The binder covers a surface made mostly of loops on a PASTA domain-containing protein from Streptomyces, where charged side chains lie among hydrophobic ones and exposed backbone. It is a nanobody, with binding loops CDR1 to CDR3 on a framework, numbered sequentially along its chain. All structures are modelled, and each mutation's effect comes from comparing predicted interfaces, without measurement.

Target sequence: MARPIATPFGPMDAVADWLRANDIDVTVVPIDGPIAIEPDTDGCGRRIRYAAHLRNEQGRKYVDETTGDVAQEERTTPLKIDPPANVQVTASS

Starting binder: QVQLVESGGGVVQTGDSLMLSCTVSGHISSILNVGWFRQTPRKQREFVAAIIMLNDDTIYGNSVKGRFTVSRDNAKNMVYLRMNSLKPEDTAVYFCAVRVIRPGSSFRPDNFDYWGQGTQVTVSS

Here is the predicted structure of the unmutated complex.
Amino acid sequence: MARPIATPFGPMDAVADWLRANDIDVTVVPIDGPIAIEPDTDGCGRRIRYAAHLRNEQGRKYVDETTGDVAQEERTTPLKIDPPANVQVTASS
Amino acid sequence: QVQLVESGGGVVQTGDSLMLSCTVSGHISSILNVGWFRQTPRKQREFVAAIIMLNDDTIYGNSVKGRFTVSRDNAKNMVYLRMNSLKPEDTAVYFCAVRVIRPGSSFRPDNFDYWGQGTQVTVSS
């Protein structure tokens, strides 16, 4: 039996399930990309900040030719479901 | 150690399709991703496409604009590049390469650890 795949935040499946529960499309989330929970700017609730791969008009992920990296951007979404005990996402201020 | 052998190159006409294969052997469990690159005599190697072994995610170079598809057959340890609607500017030596050491988001050639010897693709007008 293969060992569970770990990420910096916990087991990959657990992190993916938690992201999906918060309406995040996990197909664009880099496995080793930054994820953080932060207070909302108006003080009401919290948000998930995460990196997301971009897709072009054909729906494909692509390389940004100027950086050589996968084209990506930072996204935020409201935190609806707290991470489970085996998902450890560090708060950022 | 990982060994890579490309196959399936040849001479084709503009508009044709061609599928390249990369046979992967050795310490295949350590492979993080497999990429396809291409090179013409006057240019540096250009990223074409890659597949992430963990989740089958795929990434493409901008120059191929949806005409190419990377895929794999885990049972055969093979990675494929299907090239549709070929143009003369696709003429190049095509290489497969693997990253085993550093996870990361960069698909520049220096981030790939083992390389095949290449297979020529020539597209006639």
């Amino acid at each position: 039996m293969a060992r569970p795949i770990a990420t910096p935040f916990g087991p990959m499946d657990a992190v993916a399930d938690w992201l999906r529960a918060n309406d995040i499309d996990v197909t664009v989330v880099p496995i080793d990309g930054p994820i953080a929970i932060e207070p909302d700017t108006d003080g009401c609730g919290r948000r998930i900040r995460y990196a997301a791969h971009l897709r072009n008009e054909q729906g494909r992920k692509y390389v940004d030719e100027t950086t050589g990296d996968v084209a990506q951007e930072e996204r935020t979404t409201p935190l609806k479901i707290d991470p489970p005990a085996n998902v450890q996402v560090t708060a950022s201020s | 150690q990982v060994q890579l052998v490309e196959s399936g190159g040849g001479v084709v006409q503009t508009g044709d399709s061609l599928m390249l294969s990369c046979t992967v052997s050795g310490h295949i469990s350590s492979i993080l991703n497999v990429g396809w690159f291409r090179q013409t005599p006057r240019k540096q190697r250009e990223f074409v496409a890659a597949i992430i072994m963990l989740n089958d995610d795929t990434i493409y170079g901008n120059s191929v604009k949806g005409r190419f598809t990377v895929s794999r057959d885990n049972a055969k340890n093979m990675v494929y590049l299907r090239m549709n609607s070929l143009k003369p500017e696709d003429t190049a030596v095509y290489f497969c390469a693997v990253r085993v050491i550093r996870p990361g988001s960069s698909f520049r050639p220096d981030n790939f650890d083992y390389w095949g010897q290449g297979t020529q693709v020539t597209v006639s007008s």

The starting design is the first running best. Residues belong to the binder unless labelled as the target's.

## Candidate 1

D57N, S105A, S106P and R108Y alter CDR2 and CDR3. Asp57 forms a salt bridge with target Lys61, Ser105 shares a backbone hydrogen bond with target Val70, and Ser106 and Arg108 graze the loop around target Gly68. Calculations indicate that the set disfavors complex formation. No reliable pose emerges; neutralizing Asp57 or stiffening CDR3 with proline may contribute.

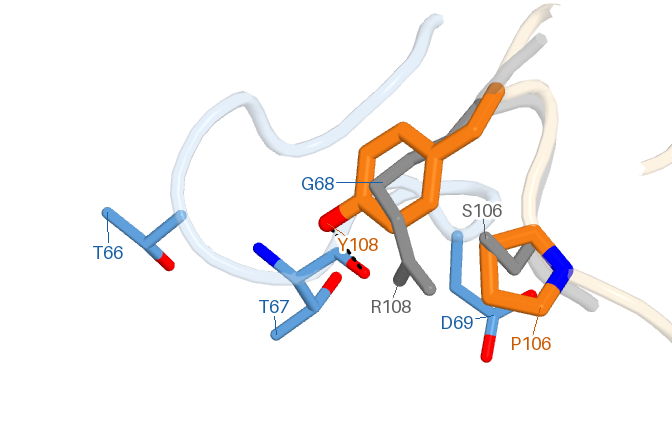
R108Y and S106P near target Thr66 to Asp69, with old side chains gray, new ones orange and target residues blue. Here and below, any dashes link polar atoms that lie close in one sampled model; only those that persist from model to model count as bonds in the text.

## Candidate 2

I59W, S105D, S106T and F107H change both serines and two hydrophobic residues. Ile59 rests against target Lys61, Tyr62 and Val70, and Phe107 against target Val63 and Val70. One would expect this variant to bind far more weakly than the running best. Its placement is uncertain, but tryptophan may crowd the site, and polar histidine probably suits the valines poorly.

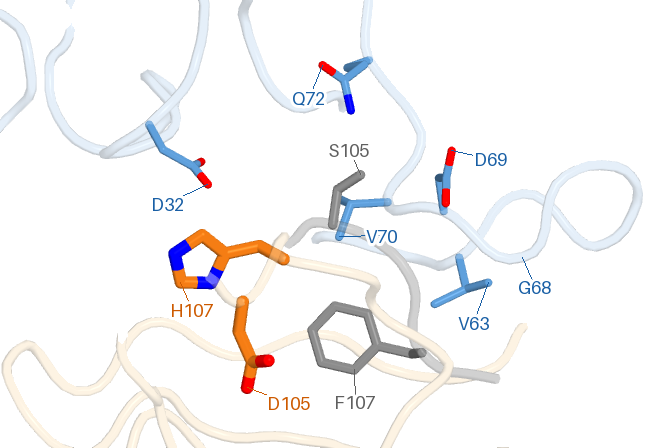
F107H and S105D, overlaid on the earlier pose, near target Val63, Asp69 and Val70.

## Candidate 3

D57N, S105D, S106G and F107N replace the salt-bridging aspartate, both serines and the ring covering the target's valines. Predicted affinity falls sharply, and the complex is poorly defined. Asparagine offers little hydrophobic surface, while Asp105 could repel target Asp69.

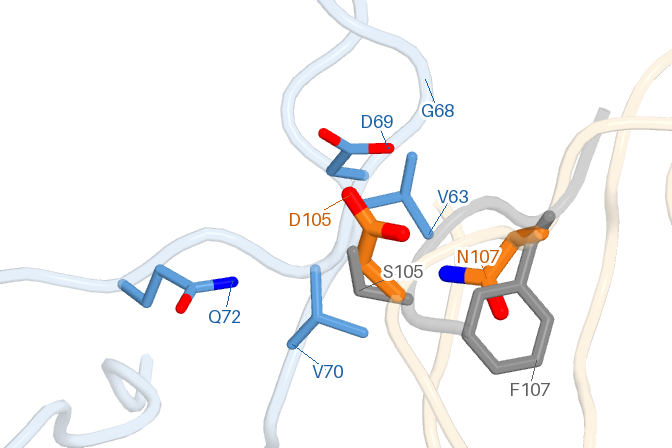
S105D and F107N, overlaid on the earlier pose, near target Val63, Asp69 and Val70.

## Candidate 4

D57N and I59V alter two partners of target Lys61, while S105R and S106P alter the serines beside target Asp69 and Val70. Carrying these, the binder is predicted to bind much worse, with no dependable pose. Phe107 remains, so losing the charge pair and shortening Ile59 are plausible causes, as is a distorted CDR3.

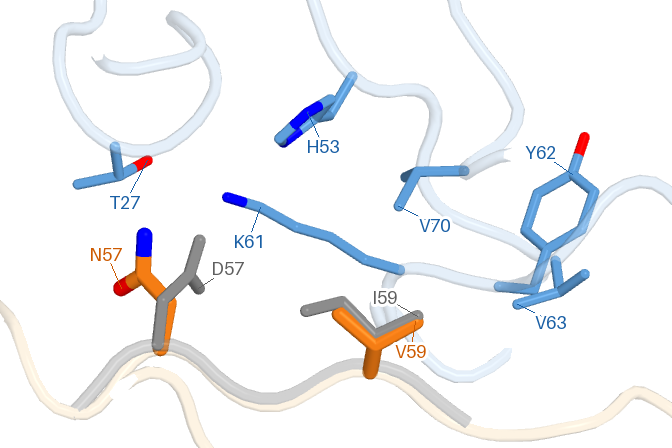
I59V and D57N, overlaid on the earlier pose, near target Lys61, Tyr62 and Val70.

## Candidate 5

T58Y, P103Y, G104N and F107H combine the ring substitution with changes at the rim, where Thr58 brushes target Lys61, and Pro103 and Gly104 brush target Asp32. Calculations indicate that complex formation is strongly disfavored. The binder's position is unresolved. Besides weakening hydrophobic packing, the set may reshape CDR3, since proline and glycine often define turns.

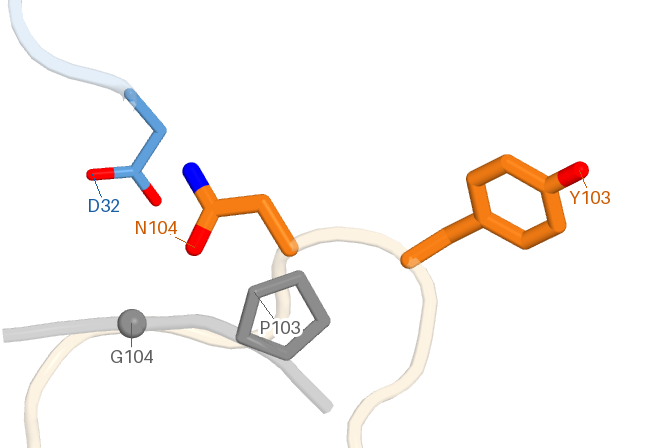
P103Y and G104N, overlaid on the earlier pose, near target Asp32.

## Candidate 6

L54W, N55L, T58R and I59M all lie in CDR2. Leu54 nestles against target Ile5 and Ile31, Asn55 skims the latter, and Thr58 and Ile59 adjoin target Lys61. Far weaker binding is expected, and no convincing pose results. Tryptophan may be too bulky for the isoleucine patch, and arginine brings positive charge near the lysine.

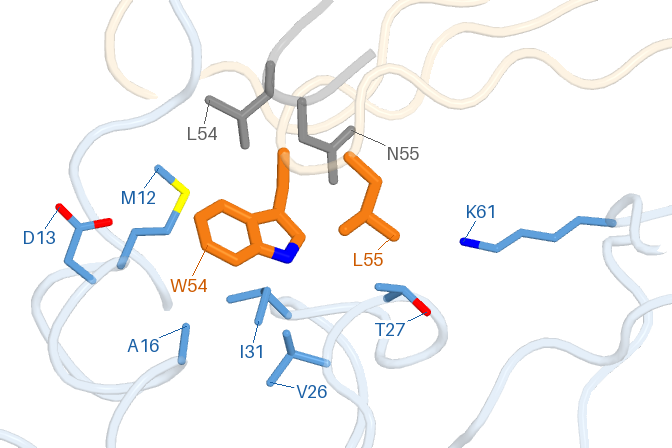
L54W and N55L near target Met12, Thr27 and Ile31.

## Candidate 7

N55D, S105D, F107H and R108P affect light contacts with target Ile31, Thr67 and Gly68, along with the residues that hold target Val70. Modelled affinity drops steeply, leaving the new contacts unknown. Histidine again replaces the hydrophobic ring, and proline could disturb Phe107's backbone hydrogen bond to target Gly68 if that geometry depends on its neighbor.

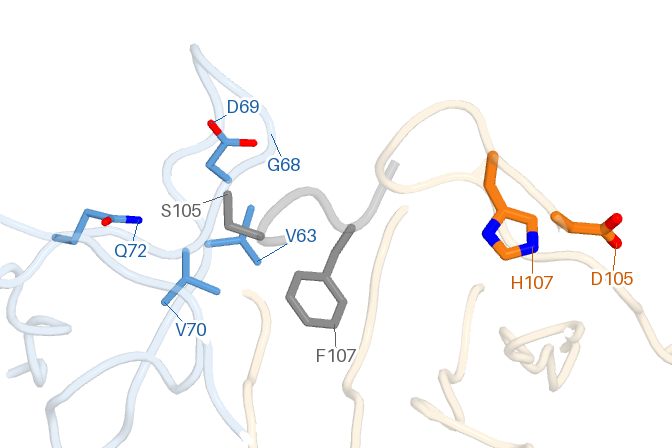
F107H and S105D, overlaid on the earlier pose, near target Val63 and Gly68 to Val70.

## Candidate 8

N55D, D57S, F107H and R108K alter two peripheral residues, plus the partners of target Lys61 and the target's valines. This binder is predicted to bind far worse than the running best and has no settled pose. Giving up both the salt bridge and the phenyl ring is a likely explanation.

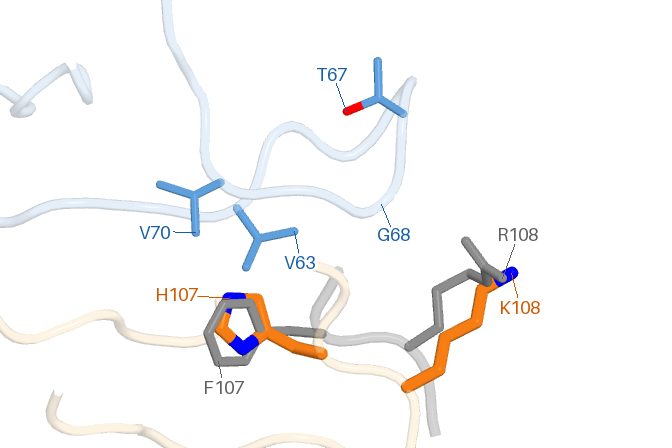
F107H and R108K near target Val63, Gly68 and Val70.

## Candidate 9

L54F, N55F, S105Y and R108T change the residues facing target Ile5 and Ile31, and two more along target Thr67 to Val70. Calculations weigh heavily against complex formation and give no trustworthy arrangement. The added aromatic rings may need more room than these sites offer.

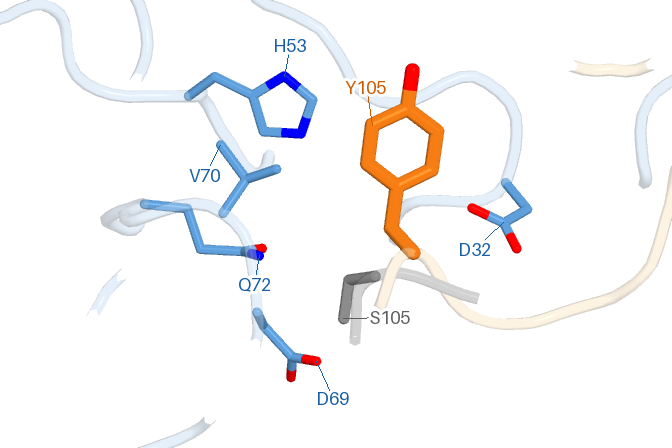
S105Y near target His53, Asp69 and Val70.

## Candidate 10

T58E alone replaces the CDR2 threonine that lightly touches target Lys61. One would expect this variant to bind more tightly, and it becomes the running best.

Glu58 still only brushes the lysine. Elsewhere, framework Tyr60 gains a hydrogen bond to target Arg60, Ser105 packs against target Asp69, and Arg108 bonds to the backbone of target Thr66. Negative charge may complement target Arg60 and Lys61 from a distance, although no new salt bridge appears.

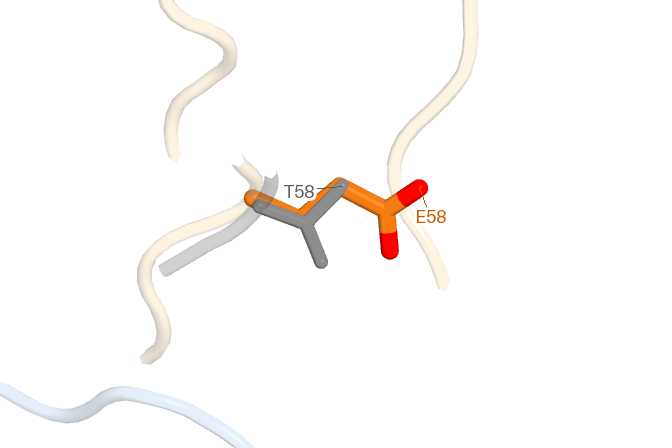
T58E, with no target residue close enough to be drawn.

## Candidate 11

N55D, D57E, S106T and R108G are made on the Glu58 design. Here Asn55 packs against target Ile31, Asp57 pairs with target Lys61, Ser106 hydrogen-bonds through backbone to target Asp69, and Arg108 bonds to the backbone of target Thr66 and Thr67. Predicted affinity falls greatly, with no clear pose. Glycine removes the arginine's reach, and glutamate may be too long for the existing salt bridge.

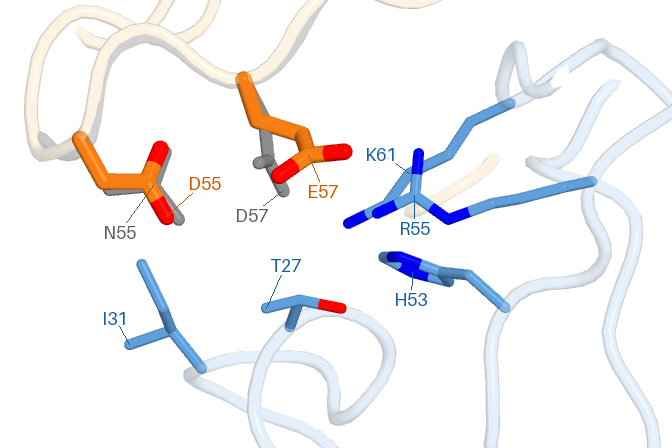
D57E and N55D, overlaid on the earlier pose, near target Ile31 and Lys61.

## Candidate 12

S105T adds a methyl group to the serine lying against target Asp69. Carrying it, the binder is predicted to bind like the running best, which stays unchanged. Thr105 keeps the packing and adds a hydrogen bond to the aspartate. That bond may be worth little because it competes with water.

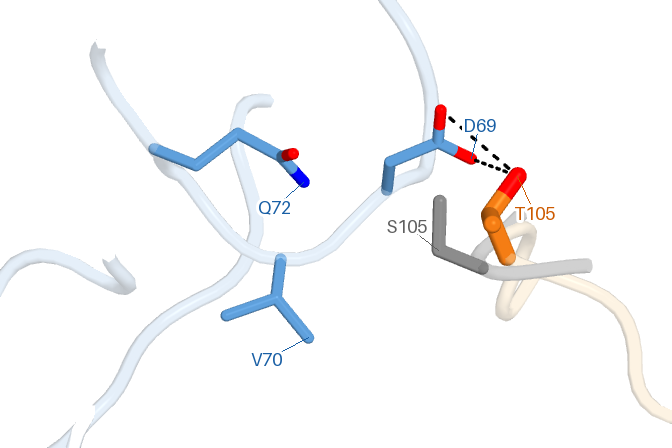
S105T near target Asp69, Val70 and Gln72.

## Candidate 13

I31L changes a CDR1 residue with no steady target contact. It accompanies I59V, G104E and S106N, at positions touching target Tyr62, Asp32 and Asp69, respectively. Calculations indicate that the set strongly disfavors complex formation. No pose is reliable, but valine could leave a packing gap, and glutamate could repel target Asp32.

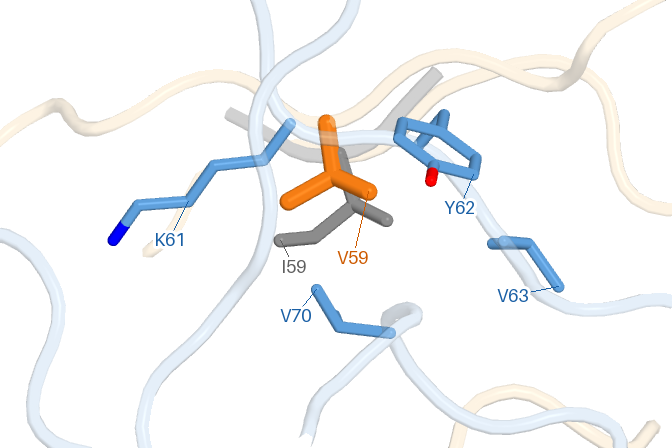
I59V near target Lys61, Tyr62, Val63 and Val70.

## Candidate 14

S105T, S106T, R108Y and P109A all lie in CDR3. The serines contact target Asp69, Arg108 holds target Thr66 to Gly68, and Pro109 has no steady contact. Tighter binding is expected, and all these mutations join Glu58 in the new running best.

Thr105 hydrogen-bonds to target Asp69, while Thr106 packs against target Gly68. Tyr108 also covers that glycine and bonds to the backbone of target Thr67 and Gly68. Ala109 makes no lasting contact, and Tyr60 loses its added bond to target Arg60. Glycine leaves its backbone accessible, which may suit a flat ring. Since S105T alone is neutral, the gain probably involves the other mutations, but none can be singled out.

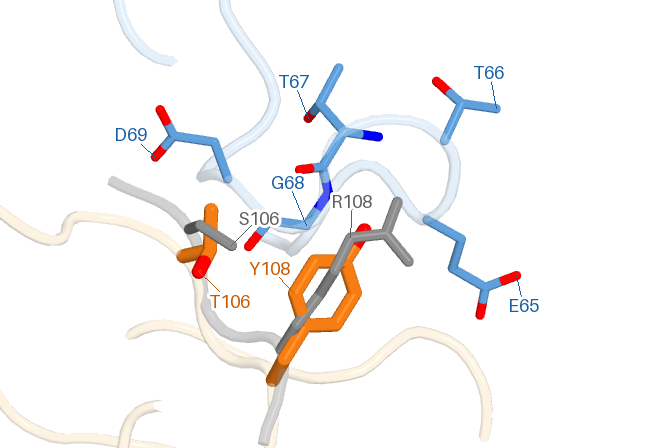
R108Y and S106T near target Glu65 to Asp69.

## Candidate 15

I28T and V100G change residues without steady target contacts, L54I changes the partner of target Ile5 and Ile31, and T106S trims the residue on target Gly68. Modelled affinity holds steady, so the running best is retained.

Ile54 preserves both contacts, suggesting that a similarly sized aliphatic group suffices. Ser106 only grazes the glycine, Tyr108 trades its bond to target Thr67 for packing, and Tyr60 regains its bond to target Arg60. Small gains and losses may cancel.

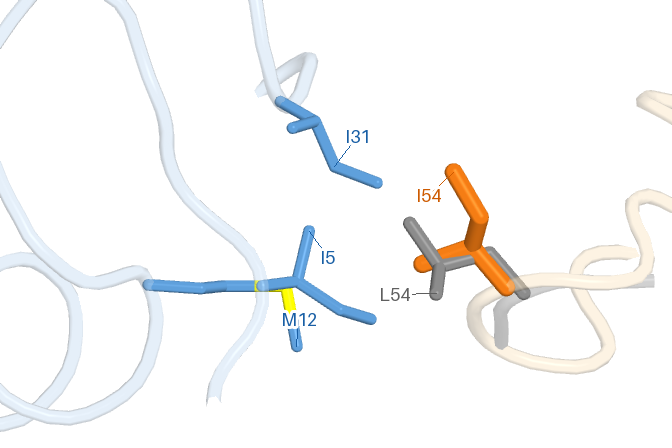
L54I near target Ile5, Met12 and Ile31.

## Candidate 16

D57H alone replaces the aspartate paired with target Lys61. With it, the binder is predicted to bind far worse.

His57 hydrogen-bonds to the lysine, packs against target Thr27 and bonds to its backbone. Tyr60 also regains its bond to target Arg60. These contacts apparently cannot replace the salt bridge, the clearest evidence that negative charge matters here.

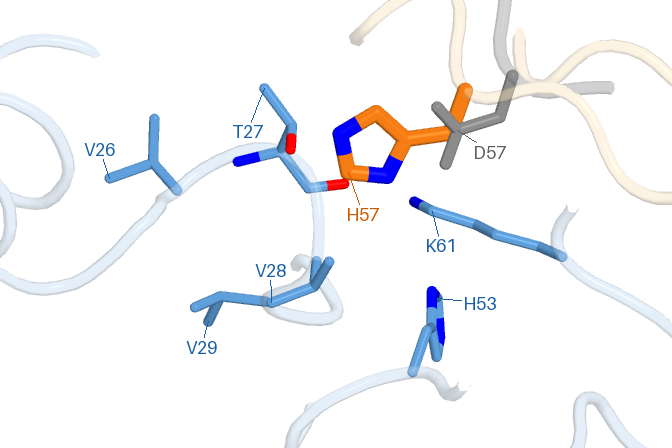
D57H near target Thr27, His53 and Lys61.

## Candidate 17

N55Q, T106F, F107S and Y108R alter a light contact with target Ile31 and the CDR3 stretch covering target Val63, Gly68 and Val70. Calculations indicate that complex formation is greatly disfavored, and no firm pose emerges. Serine probably leaves the valines uncovered, and a ring one position earlier seems unable to compensate.

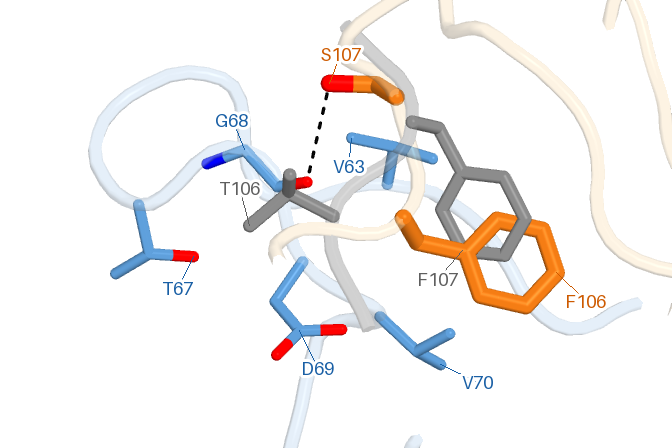
T106F and F107S near target Val63, Gly68 and Val70.

## What the target wants

Candidate 14 is the best overall, carrying T58E, S105T, S106T, R108Y and P109A. Its predicted binding is far better than the start's, though the modelled interface is only moderately certain.

Final binder: QVQLVESGGGVVQTGDSLMLSCTVSGHISSILNVGWFRQTPRKQREFVAAIIMLNDDEIYGNSVKGRFTVSRDNAKNMVYLRMNSLKPEDTAVYFCAVRVIRPGTTFYADNFDYWGQGTQVTVSS

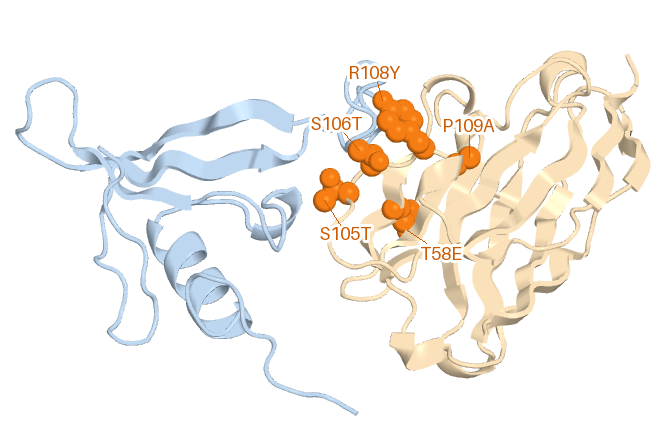
The final complex, with the target pale blue, the binder pale orange and mutated side chains as orange spheres.

The predictions favor acidic residues near target Arg60 and Lys61: Asp57 for the salt bridge and Glu58 beside it. They favor leucine or isoleucine at 54 against target Ile5 and Ile31, and keeping Ile59 and Phe107 over target Tyr62, Val63 and Val70. Small hydroxyl residues at 105 and 106, with Tyr108, suit target Thr67 to Asp69.

The framework contributes too, though it goes untested. Phe47 packs against target Val63, Tyr60 pairs with the backbone of target Lys61 and Val63, Asn62 bonds to the latter, and Phe68 and Thr69 bond to target Arg60.

The predictions discourage removing the charge at 57. They also argue against polar residues at 107, aromatic bulk at 54, resizing Ile59 and placing acid at 105, although these warnings rest on combined mutations whose individual effects remain unknown.